# Fitting a helical minibinder to an actinomycete toxin

A phenylalanine on one of the target's strands is the landmark of this site, with helices and charged residues on either side. The target is a toxin from Actinomycetes, possibly a single domain, and the binder is a 76-residue helical miniprotein. All structures and effects come from comparing computed models, not from measurement.

Target sequence: MQVHESALKRGLDADEVIRMWKEGTEETMIDDDEPPRYMRLAFDSAGRPWELGALSFGNGARYLVIHAMPARRSVVAKMQRRLK

Starting binder: SRRELRRKKRGFRRMLSFFREMVSSSSDPEVKRAARIMLELFETERRRARSPGEVRRAMRRAMKAFFAFLRFIASR

The two are predicted to dock like this:
């Protein structure tokens, strides 16, 4: 698994991004291009939520994380609606 | 280290606060009761962890359990 520098723009280092991707949850396919792109939600060691995006190679045998940003309010709101 | 342990426990507590805030948006008392019980179990695990690794693993389990709970509630 690898981390592209575009995922490091907001203060996470590569080792933390790798750990967060491996532990991430709520995986969603963003698009089914080639290679397909997936998103996972994860929390950093300070307890802050992040959206991580990665390209998937070999049907998930290997990922390249290309994106990391603080979780958007729309994503948080979607989770809150599940609780009504 | 002891400093790292305290730092990771603070992060875990912040994640649990995020979960509590999400639950506070629910108007369903049974959802709130179930979530409260679950979150208290996570808090107990946070307090009892004795190493940064234990904190990280407990935090991972809590995250997975909370999101499984969300999926269960959504499927009602």
């Amino acid at each position: 698994m690898q981390v592209h520098e575009s995922a490091l723009k907001r203060g996470l280092d590569a080792d933390e991004v790798i750990r967060m991707w491996k532990e991430g949850t709520e995986e969603t396919m963003i698009d089914d291009d080639e290679p397909p792109r997936y998103m996972r939600l994860a929390f950093d060691s300070a307890g802050r939520p992040w959206e991580l995006g990665a390209l998937s190679f070999g049907n998930g045998a290997r990922y390249l994380v290309i994106h990391a940003m603080p979780a958007r309010r729309s994503v948080v709101a979607k989770m809150q609606r599940r609780l009504k | 280290s002891r400093r790292e342990l305290r730092r990771k426990k603070r992060g875990f507590r912040r994640m649990l606060s995020f979960f509590r805030e999400m639950v506070s948006s629910s108007s369903d008392p049974e959802v709130k009761r179930a979530a409260r019980i679950m979150l208290e179990l996570f808090e107990t695990e946070r307090r009892r962890a004795r190493s940064p690794g234990e904190v990280r693993r407990a935090m991972r389990r809590a995250m997975k359990a909370f999101f499984a709970f969300l999926r269960f509630i959504a499927s009602r």

Each trial edits the parent, the best binder so far.

## Helix 1 and its neighbours

Problem 1. Binder Ser25, at the end of helix 1, grazes target Gln80 and Lys84. Could Ser25Pro weaken the interaction?

Solution. Yes, it is predicted to weaken it greatly, and no reliable complex emerges. Proline lacks a backbone amide hydrogen and may distort the helix's last turn. The starting design remains the parent.

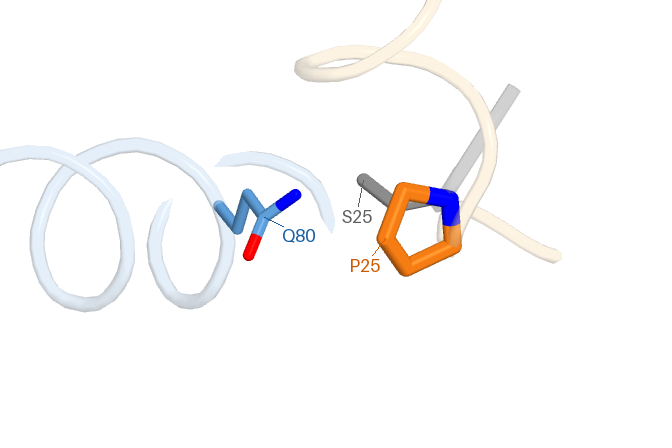
Ser25Pro beside target Gln80, with the old side chain gray, the new one orange and target residues blue. Only one of the repeated predictions is pictured each time, with dashes for its possible hydrogen bonds; a bond that most other predictions lack is treated as absent in the text.

Problem 2. Binder Met15, in helix 1, rests on the landmark, target Phe43. With Met15Thr, would the complex be more or less stable?

Solution. Much less stable, by prediction, with the binder's placement uncertain. Short, branched threonine probably covers the ring poorly, and it suits helices less well than methionine.

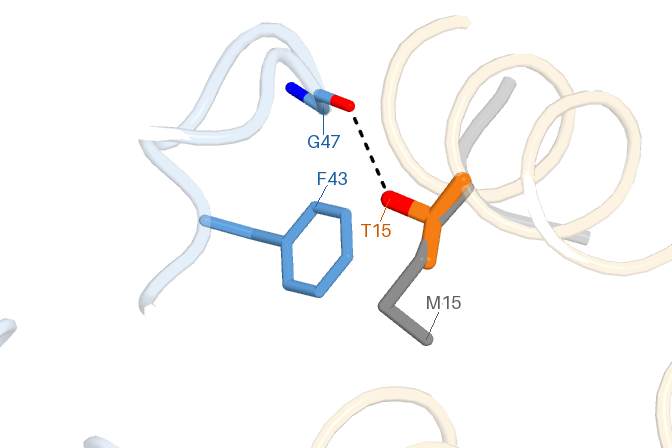
Met15Thr near target Phe43 and Gly47.

Problem 3. Binder Arg14 hydrogen-bonds to the target's Ala46 backbone, while Phe18 lies against target Phe43, Pro49 and Val76. Binder Ser27 skims target Lys84, and Arg71 pairs with target Glu26. Is Arg14Ile + Phe18Asp + Ser27Tyr + Arg71Asp worth synthesizing, judged by predicted affinity?

Solution. No, it is predicted to bind far worse, and its contacts cannot be assigned. One aspartate would face a nonpolar patch and the other a like charge, though no edit can be blamed alone.

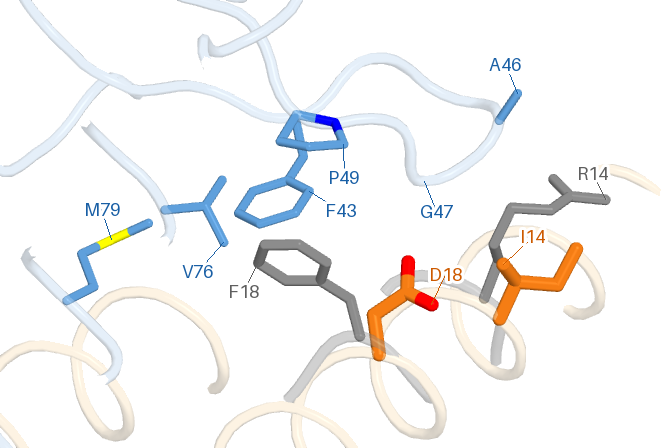
Phe18Asp and Arg14Ile laid onto the parent's pose, near target Phe43, Ala46 and Pro49.

Problem 4. Binder Phe18 meets target Phe43, and Met22 meets target Met79 and Gln80. In the binder's loops, Ser26 hydrogen-bonds to the target's Leu83 backbone and Arg76 lies near the similarly charged target Lys84. Suppose Phe18Arg + Met22Gln + Ser26Phe + Arg76Met were introduced. What would happen to binding?

Solution. It would be expected to weaken sharply, leaving no trustworthy pose. Making two packing residues polar may cost more than any relief of charge repulsion returns.

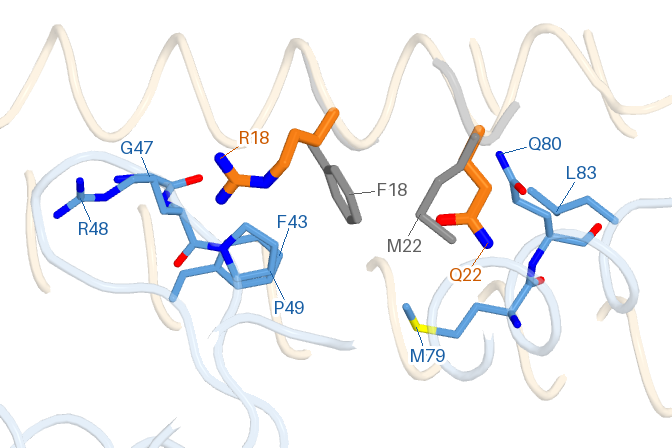
Phe18Arg and Met22Gln overlaid on the parent's pose, with target Phe43, Met79 and Gln80.

## Helix 3 and the charged rim

Problem 5. Binder Phe67 spans target Thr25, Glu26, Leu41, Phe43 and Met79, and Leu70 touches target Met79 and Leu83. In helix 1, Arg7 brushes target Ser45, and Ser25 brushes target Gln80 and Lys84. What happens when the binder carries Arg7Pro + Ser25Asp + Phe67His + Leu70Phe?

Solution. Predicted binding deteriorates severely, and the docking is unresolved. A proline within a helix, a more polar ring at 67 and crowding at 70 are all plausible causes.

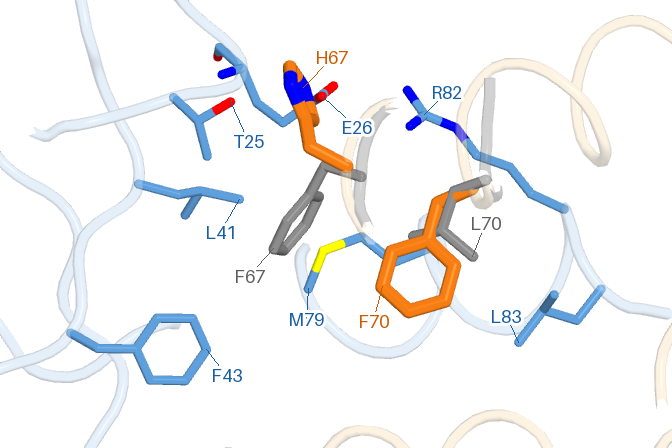
Phe67His and Leu70Phe placed on the parent's pose, facing target Thr25, Phe43, Met79 and Leu83.

Problem 6. Binder Arg56, in helix 3, leans on target Arg19 and forms a salt bridge with target Glu23. Could Arg56Asn weaken the interaction?

Solution. Yes, it is expected to. Asn56 keeps no lasting contact, presumably because it is short and neutral. Binder Arg60 takes up a salt bridge with Glu23, apparently without making good the loss.

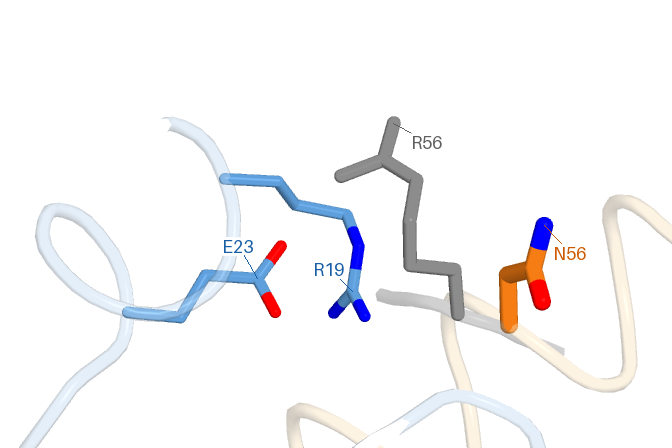
Arg56Asn opposite target Arg19 and Glu23.

Problem 7. The parent still has Arg56 against target Arg19 and Glu23. If Arg56Tyr went in, would the complex be more or less stable?

Solution. It is predicted to be far less stable, with no dependable arrangement. Both a small and a large neutral replacement fall short, suggesting that arginine's charge and flexible reach matter.

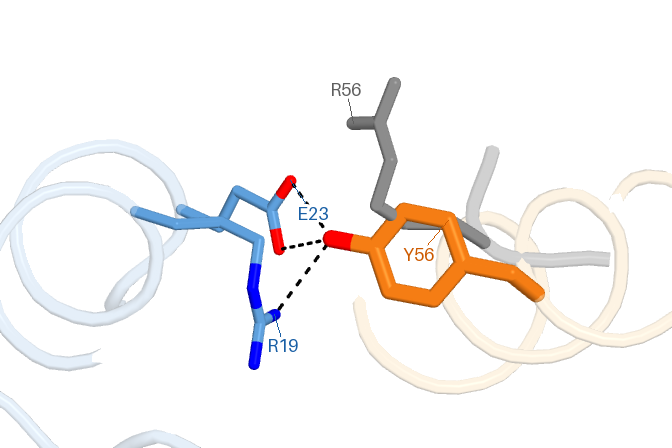
Arg56Tyr beside target Arg19 and Glu23.

## Target Phe43 and the adjoining loop

Problem 8. Binder Gly11 lightly touches the target from Ser45 to Gly47, and Met15 sits on target Phe43. Binder Ser24 and Phe72 have no regular target partner. Is Gly11Ala + Met15Gln + Ser24Ala + Phe72Ala worth making if the goal is higher predicted affinity?

Solution. No, its computed binding is weaker. Ala11 settles on target Ala46, Gln15 still reaches Phe43, and the binder gains contacts with target Gln80 and Glu23. However, binder Phe67 leaves Phe43, so poorer nonpolar cover of that ring may outweigh the gains.

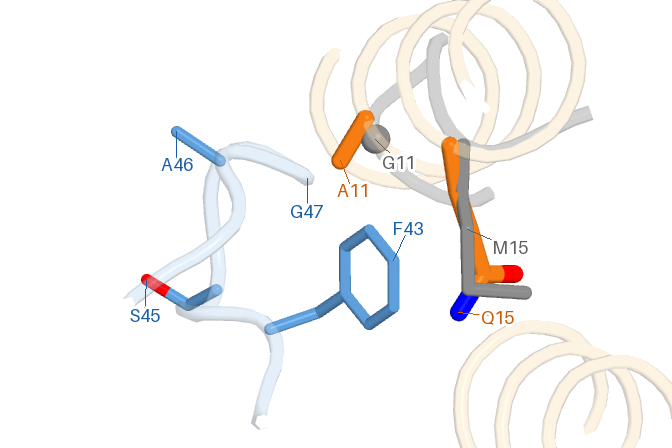
Gly11Ala and Met15Gln with target Phe43, Ser45, Ala46 and Gly47.

Problem 9. Binder Arg14 hydrogen-bonds to the target's Ala46 backbone and lies along target Gly47. Suppose Arg14Tyr were introduced. How would binding respond?

Solution. It is predicted to weaken, and the pose becomes doubtful. A rigid tyrosine may be unable to present a hydrogen-bond donor to this loop as arginine does.

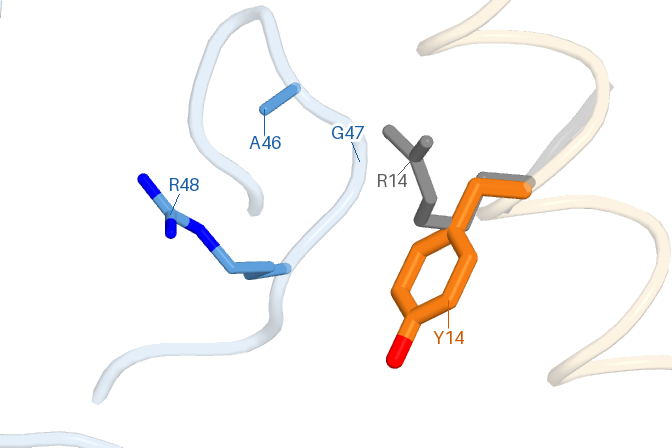
Arg14Tyr near target Ala46, Gly47 and Arg48.

Problem 10. Binder Phe19, in helix 1, presses against target Phe43. What happens to binding with Phe19Leu?

Solution. Modelled binding deteriorates greatly, and no convincing complex forms. Leucine is also hydrophobic, so the ring's size or flat shape seems important, either for meeting Phe43 or for supporting the binder's fold.

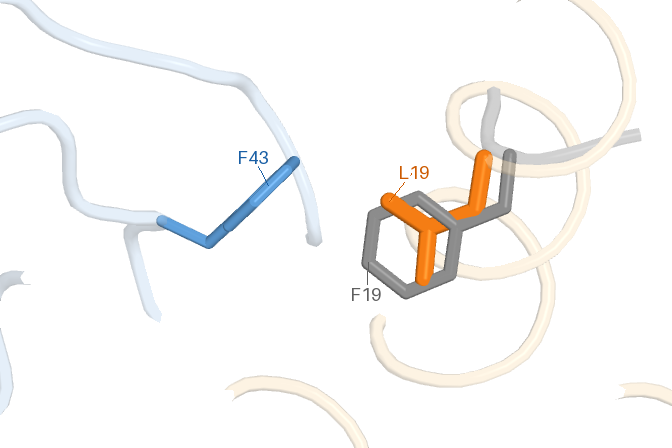
Phe19Leu next to target Phe43.

Problem 11. Binder Gly11 and Arg14 border the target's Ala46 loop, Met15 touches target Phe43, and Phe69 touches target Leu83. Could Gly11Gln + Arg14Tyr + Met15Val + Phe69Leu weaken the interaction?

Solution. Yes, the predicted loss is large, with no clear placement. Arg14Tyr is unfavorable alone, and valine shares threonine's short, branched shape, so several penalties may combine.

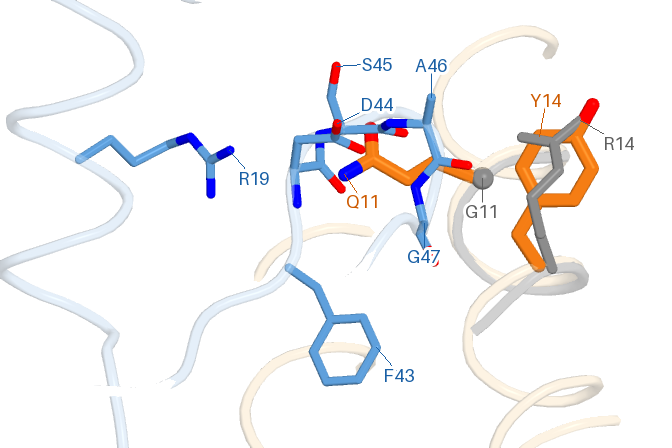
Arg14Tyr and Gly11Gln superimposed on the parent's pose, by target Ser45, Ala46 and Gly47.

Problem 12. Binder Met15, Phe18, Phe19 and Met63 all surround target Phe43. With Met15Asp + Phe18Tyr + Phe19Ile + Met63Gln, would the complex be more or less stable?

Solution. Much less stable is the prediction, and the contacts are too uncertain to read. Reshaping this nonpolar cradle while adding a charge probably disrupts it, but the individual effects are unknown.

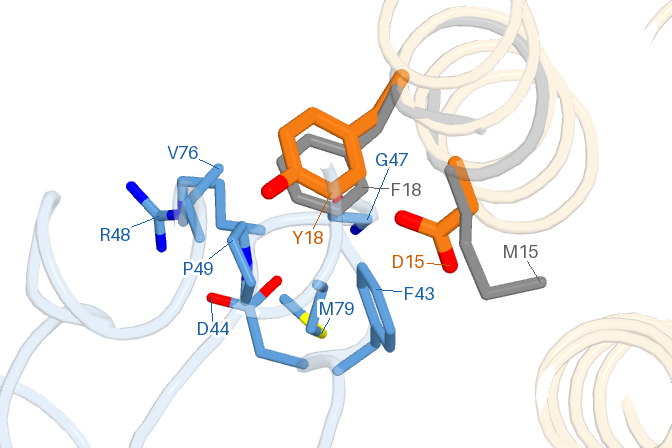
Phe18Tyr and Met15Asp set onto the parent's pose, around target Phe43, Pro49 and Val76.

## The target's C-terminal helix

Problem 13. Binder Ile73, late in helix 3, only grazes target Arg82 and Leu83. Going by predicted affinity, is Ile73Gln worth synthesizing?

Solution. Yes, likely worth it: the predicted gain is large. Gln73 nestles against Leu83, and binder Arg76 no longer sits close to target Lys84. Glutamine may suit this edge by packing with its stem while offering water a polar tip, and reduced repulsion could help. This variant becomes the parent.

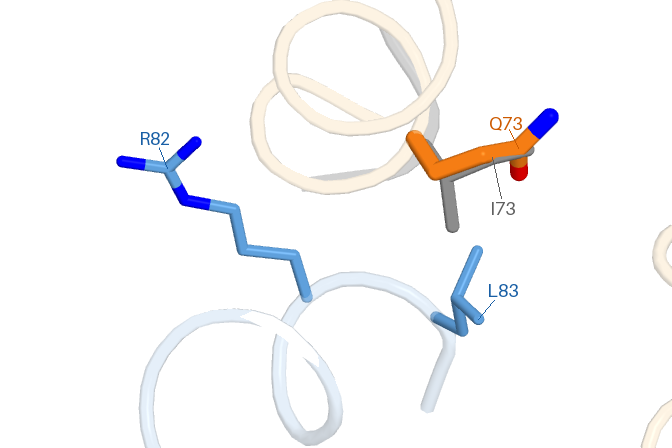
Ile73Gln beside target Arg82 and Leu83.

Problem 14. Binder Met22 rests on target Met79 and Gln80, and Ser25 skims the latter. Binder Gly11 and Arg14 face the target's Ala46 loop. Suppose Gly11Asn + Arg14Tyr + Met22Asn + Ser25Asn were introduced. What would binding do?

Solution. It would be expected to fall steeply, with no credible pose. Losing methionine's packing and arginine's hydrogen bond could loosen helix 1 at separate points.

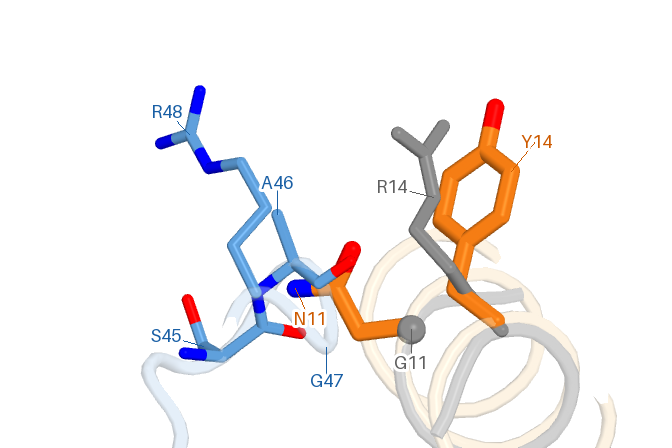
Arg14Tyr and Gly11Asn laid onto the parent's pose, near target Ser45 through Arg48.

Problem 15. Binder Gly11 brushes the target's Ala46 loop, Met22 meets target Met79 and Gln80, Arg56 pairs with target Glu23, and Ala74 touches target Arg82. What happens with Gly11Gln + Met22Tyr + Arg56His + Ala74Asp?

Solution. Computed binding deteriorates badly, and the binder cannot be placed reliably. Mostly neutral histidine may forfeit the salt bridge, while tyrosine may crowd the target helix.

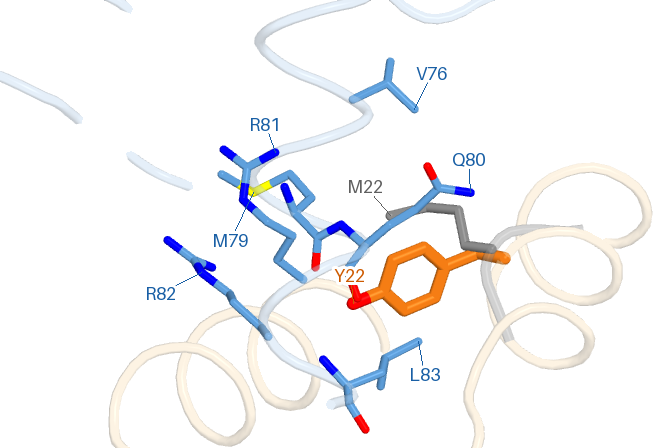
Met22Tyr overlaid on the parent's pose, against target Met79, Gln80 and Leu83.

## The strand at the centre of the site

Problem 16. In helix 3, binder Pro52 has no steady partner and Met59 skims target Phe43, Asp44 and Gly47. Binder Met63 lies on target Thr25 and Phe43, and Leu70 on target Arg82 and Leu83. Could Pro52Ala + Met59Phe + Met63Gln + Leu70Val weaken the interaction?

Solution. Unlikely; it is predicted to strengthen it. Phe59 and Gln63 both pack against Phe43, and Gln63 hydrogen-bonds to its backbone. Val70 meets target Met79, Arg82 and Leu83. Binder Gln73 gains a backbone hydrogen bond with target Lys84, while binder Ser26 loses its bond to Leu83. Engaging both ring and backbone of Phe43 may explain the gain, though no edit is isolated. All four pass into the new parent.

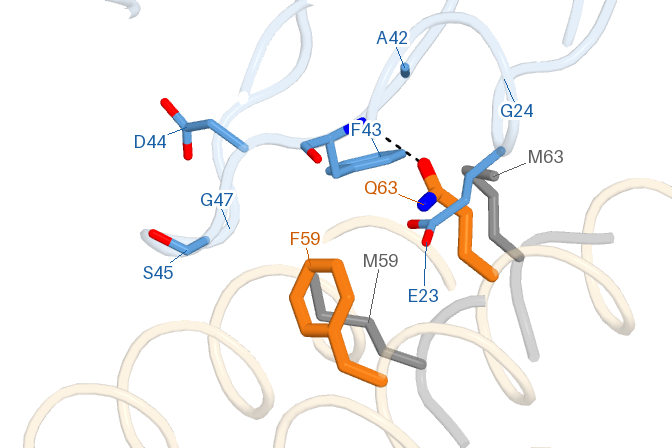
Met63Gln and Met59Phe around target Ala42, Phe43 and Asp44.

Problem 17. Binder Met15 still rests on target Phe43. If Met15Ala went in, would the complex be more or less stable?

Solution. Far less stable, as modelled. Ala15 still touches the ring, but binder Gln63 loses its hydrogen bond to Phe43, and packing shifts elsewhere. As with threonine, a short side chain probably underfills this space.

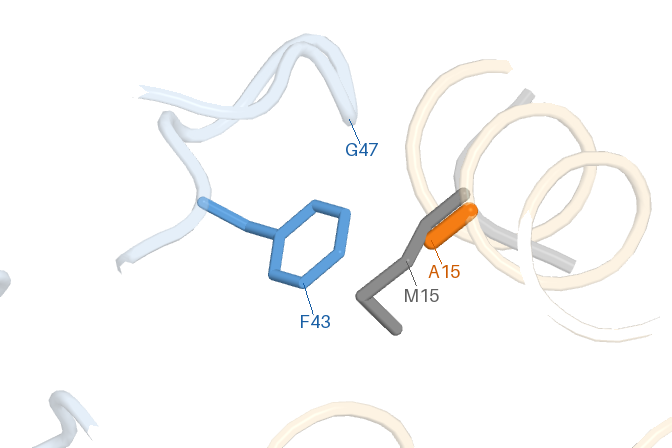
Met15Ala near target Phe43 and Gly47.

Problem 18. Binder Gln63 and Ser26 hydrogen-bond to the backbones of target Phe43 and Lys84, respectively. Binder Gly11 grazes the target's Ala46 loop, and Met22 meets target Met79 and Gln80. Is Gly11Arg + Met22Gln + Ser26Trp + Gln63Trp worth making, given its expected affinity?

Solution. No, it is predicted to bind much more weakly, and no firm pose remains. The bulky replacements may obstruct close approach and break those hydrogen bonds. The parent stands.

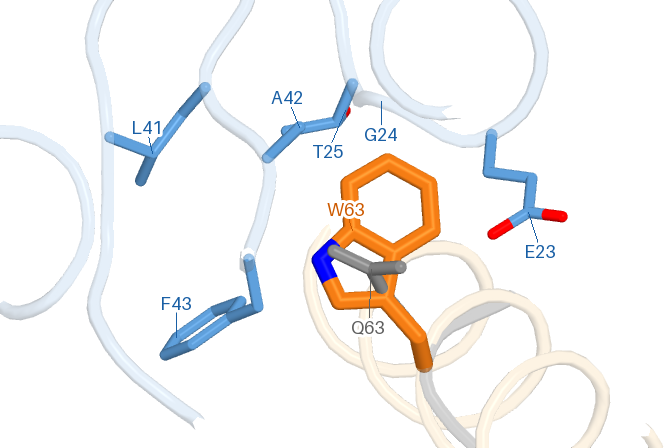
Gln63Trp placed on the parent's pose, near target Gly24, Thr25 and Phe43.

## The whole interface

The best design comes from trial 16 and carries Pro52Ala + Met59Phe + Met63Gln + Leu70Val + Ile73Gln. Its predicted binding is far better than that of the start.

Final binder: SRRELRRKKRGFRRMLSFFREMVSSSSDPEVKRAARIMLELFETERRRARSAGEVRRAFRRAQKAFFAFVRFQASR

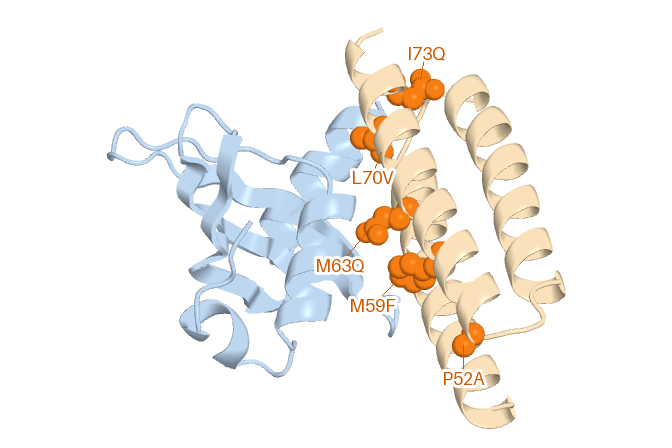
The final complex, with the target pale blue, the binder pale orange and side chains changed from the start as orange spheres.

The predictions favor enclosing target Phe43 with long or aromatic nonpolar side chains: binder Met15, Phe18, Phe19, Phe59 and Phe67, with Gln63 bonding to the strand's backbone. Along the target's C-terminal helix, they favor nonpolar binder Met22, Phe69 and Val70, edged by polar Gln73. Support for Phe59, Gln63 and Val70 comes only as a group. At the rim, binder Arg14 and Arg56 supply long, positive side chains for the target's Ala46 backbone and Glu23.

The predictions argue against shortening binder Met15, trading Phe19 for leucine, neutralizing either of those arginines or putting proline at 25. Replacements of binder Phe18 and Met22 also fare poorly, although they appear only alongside other edits.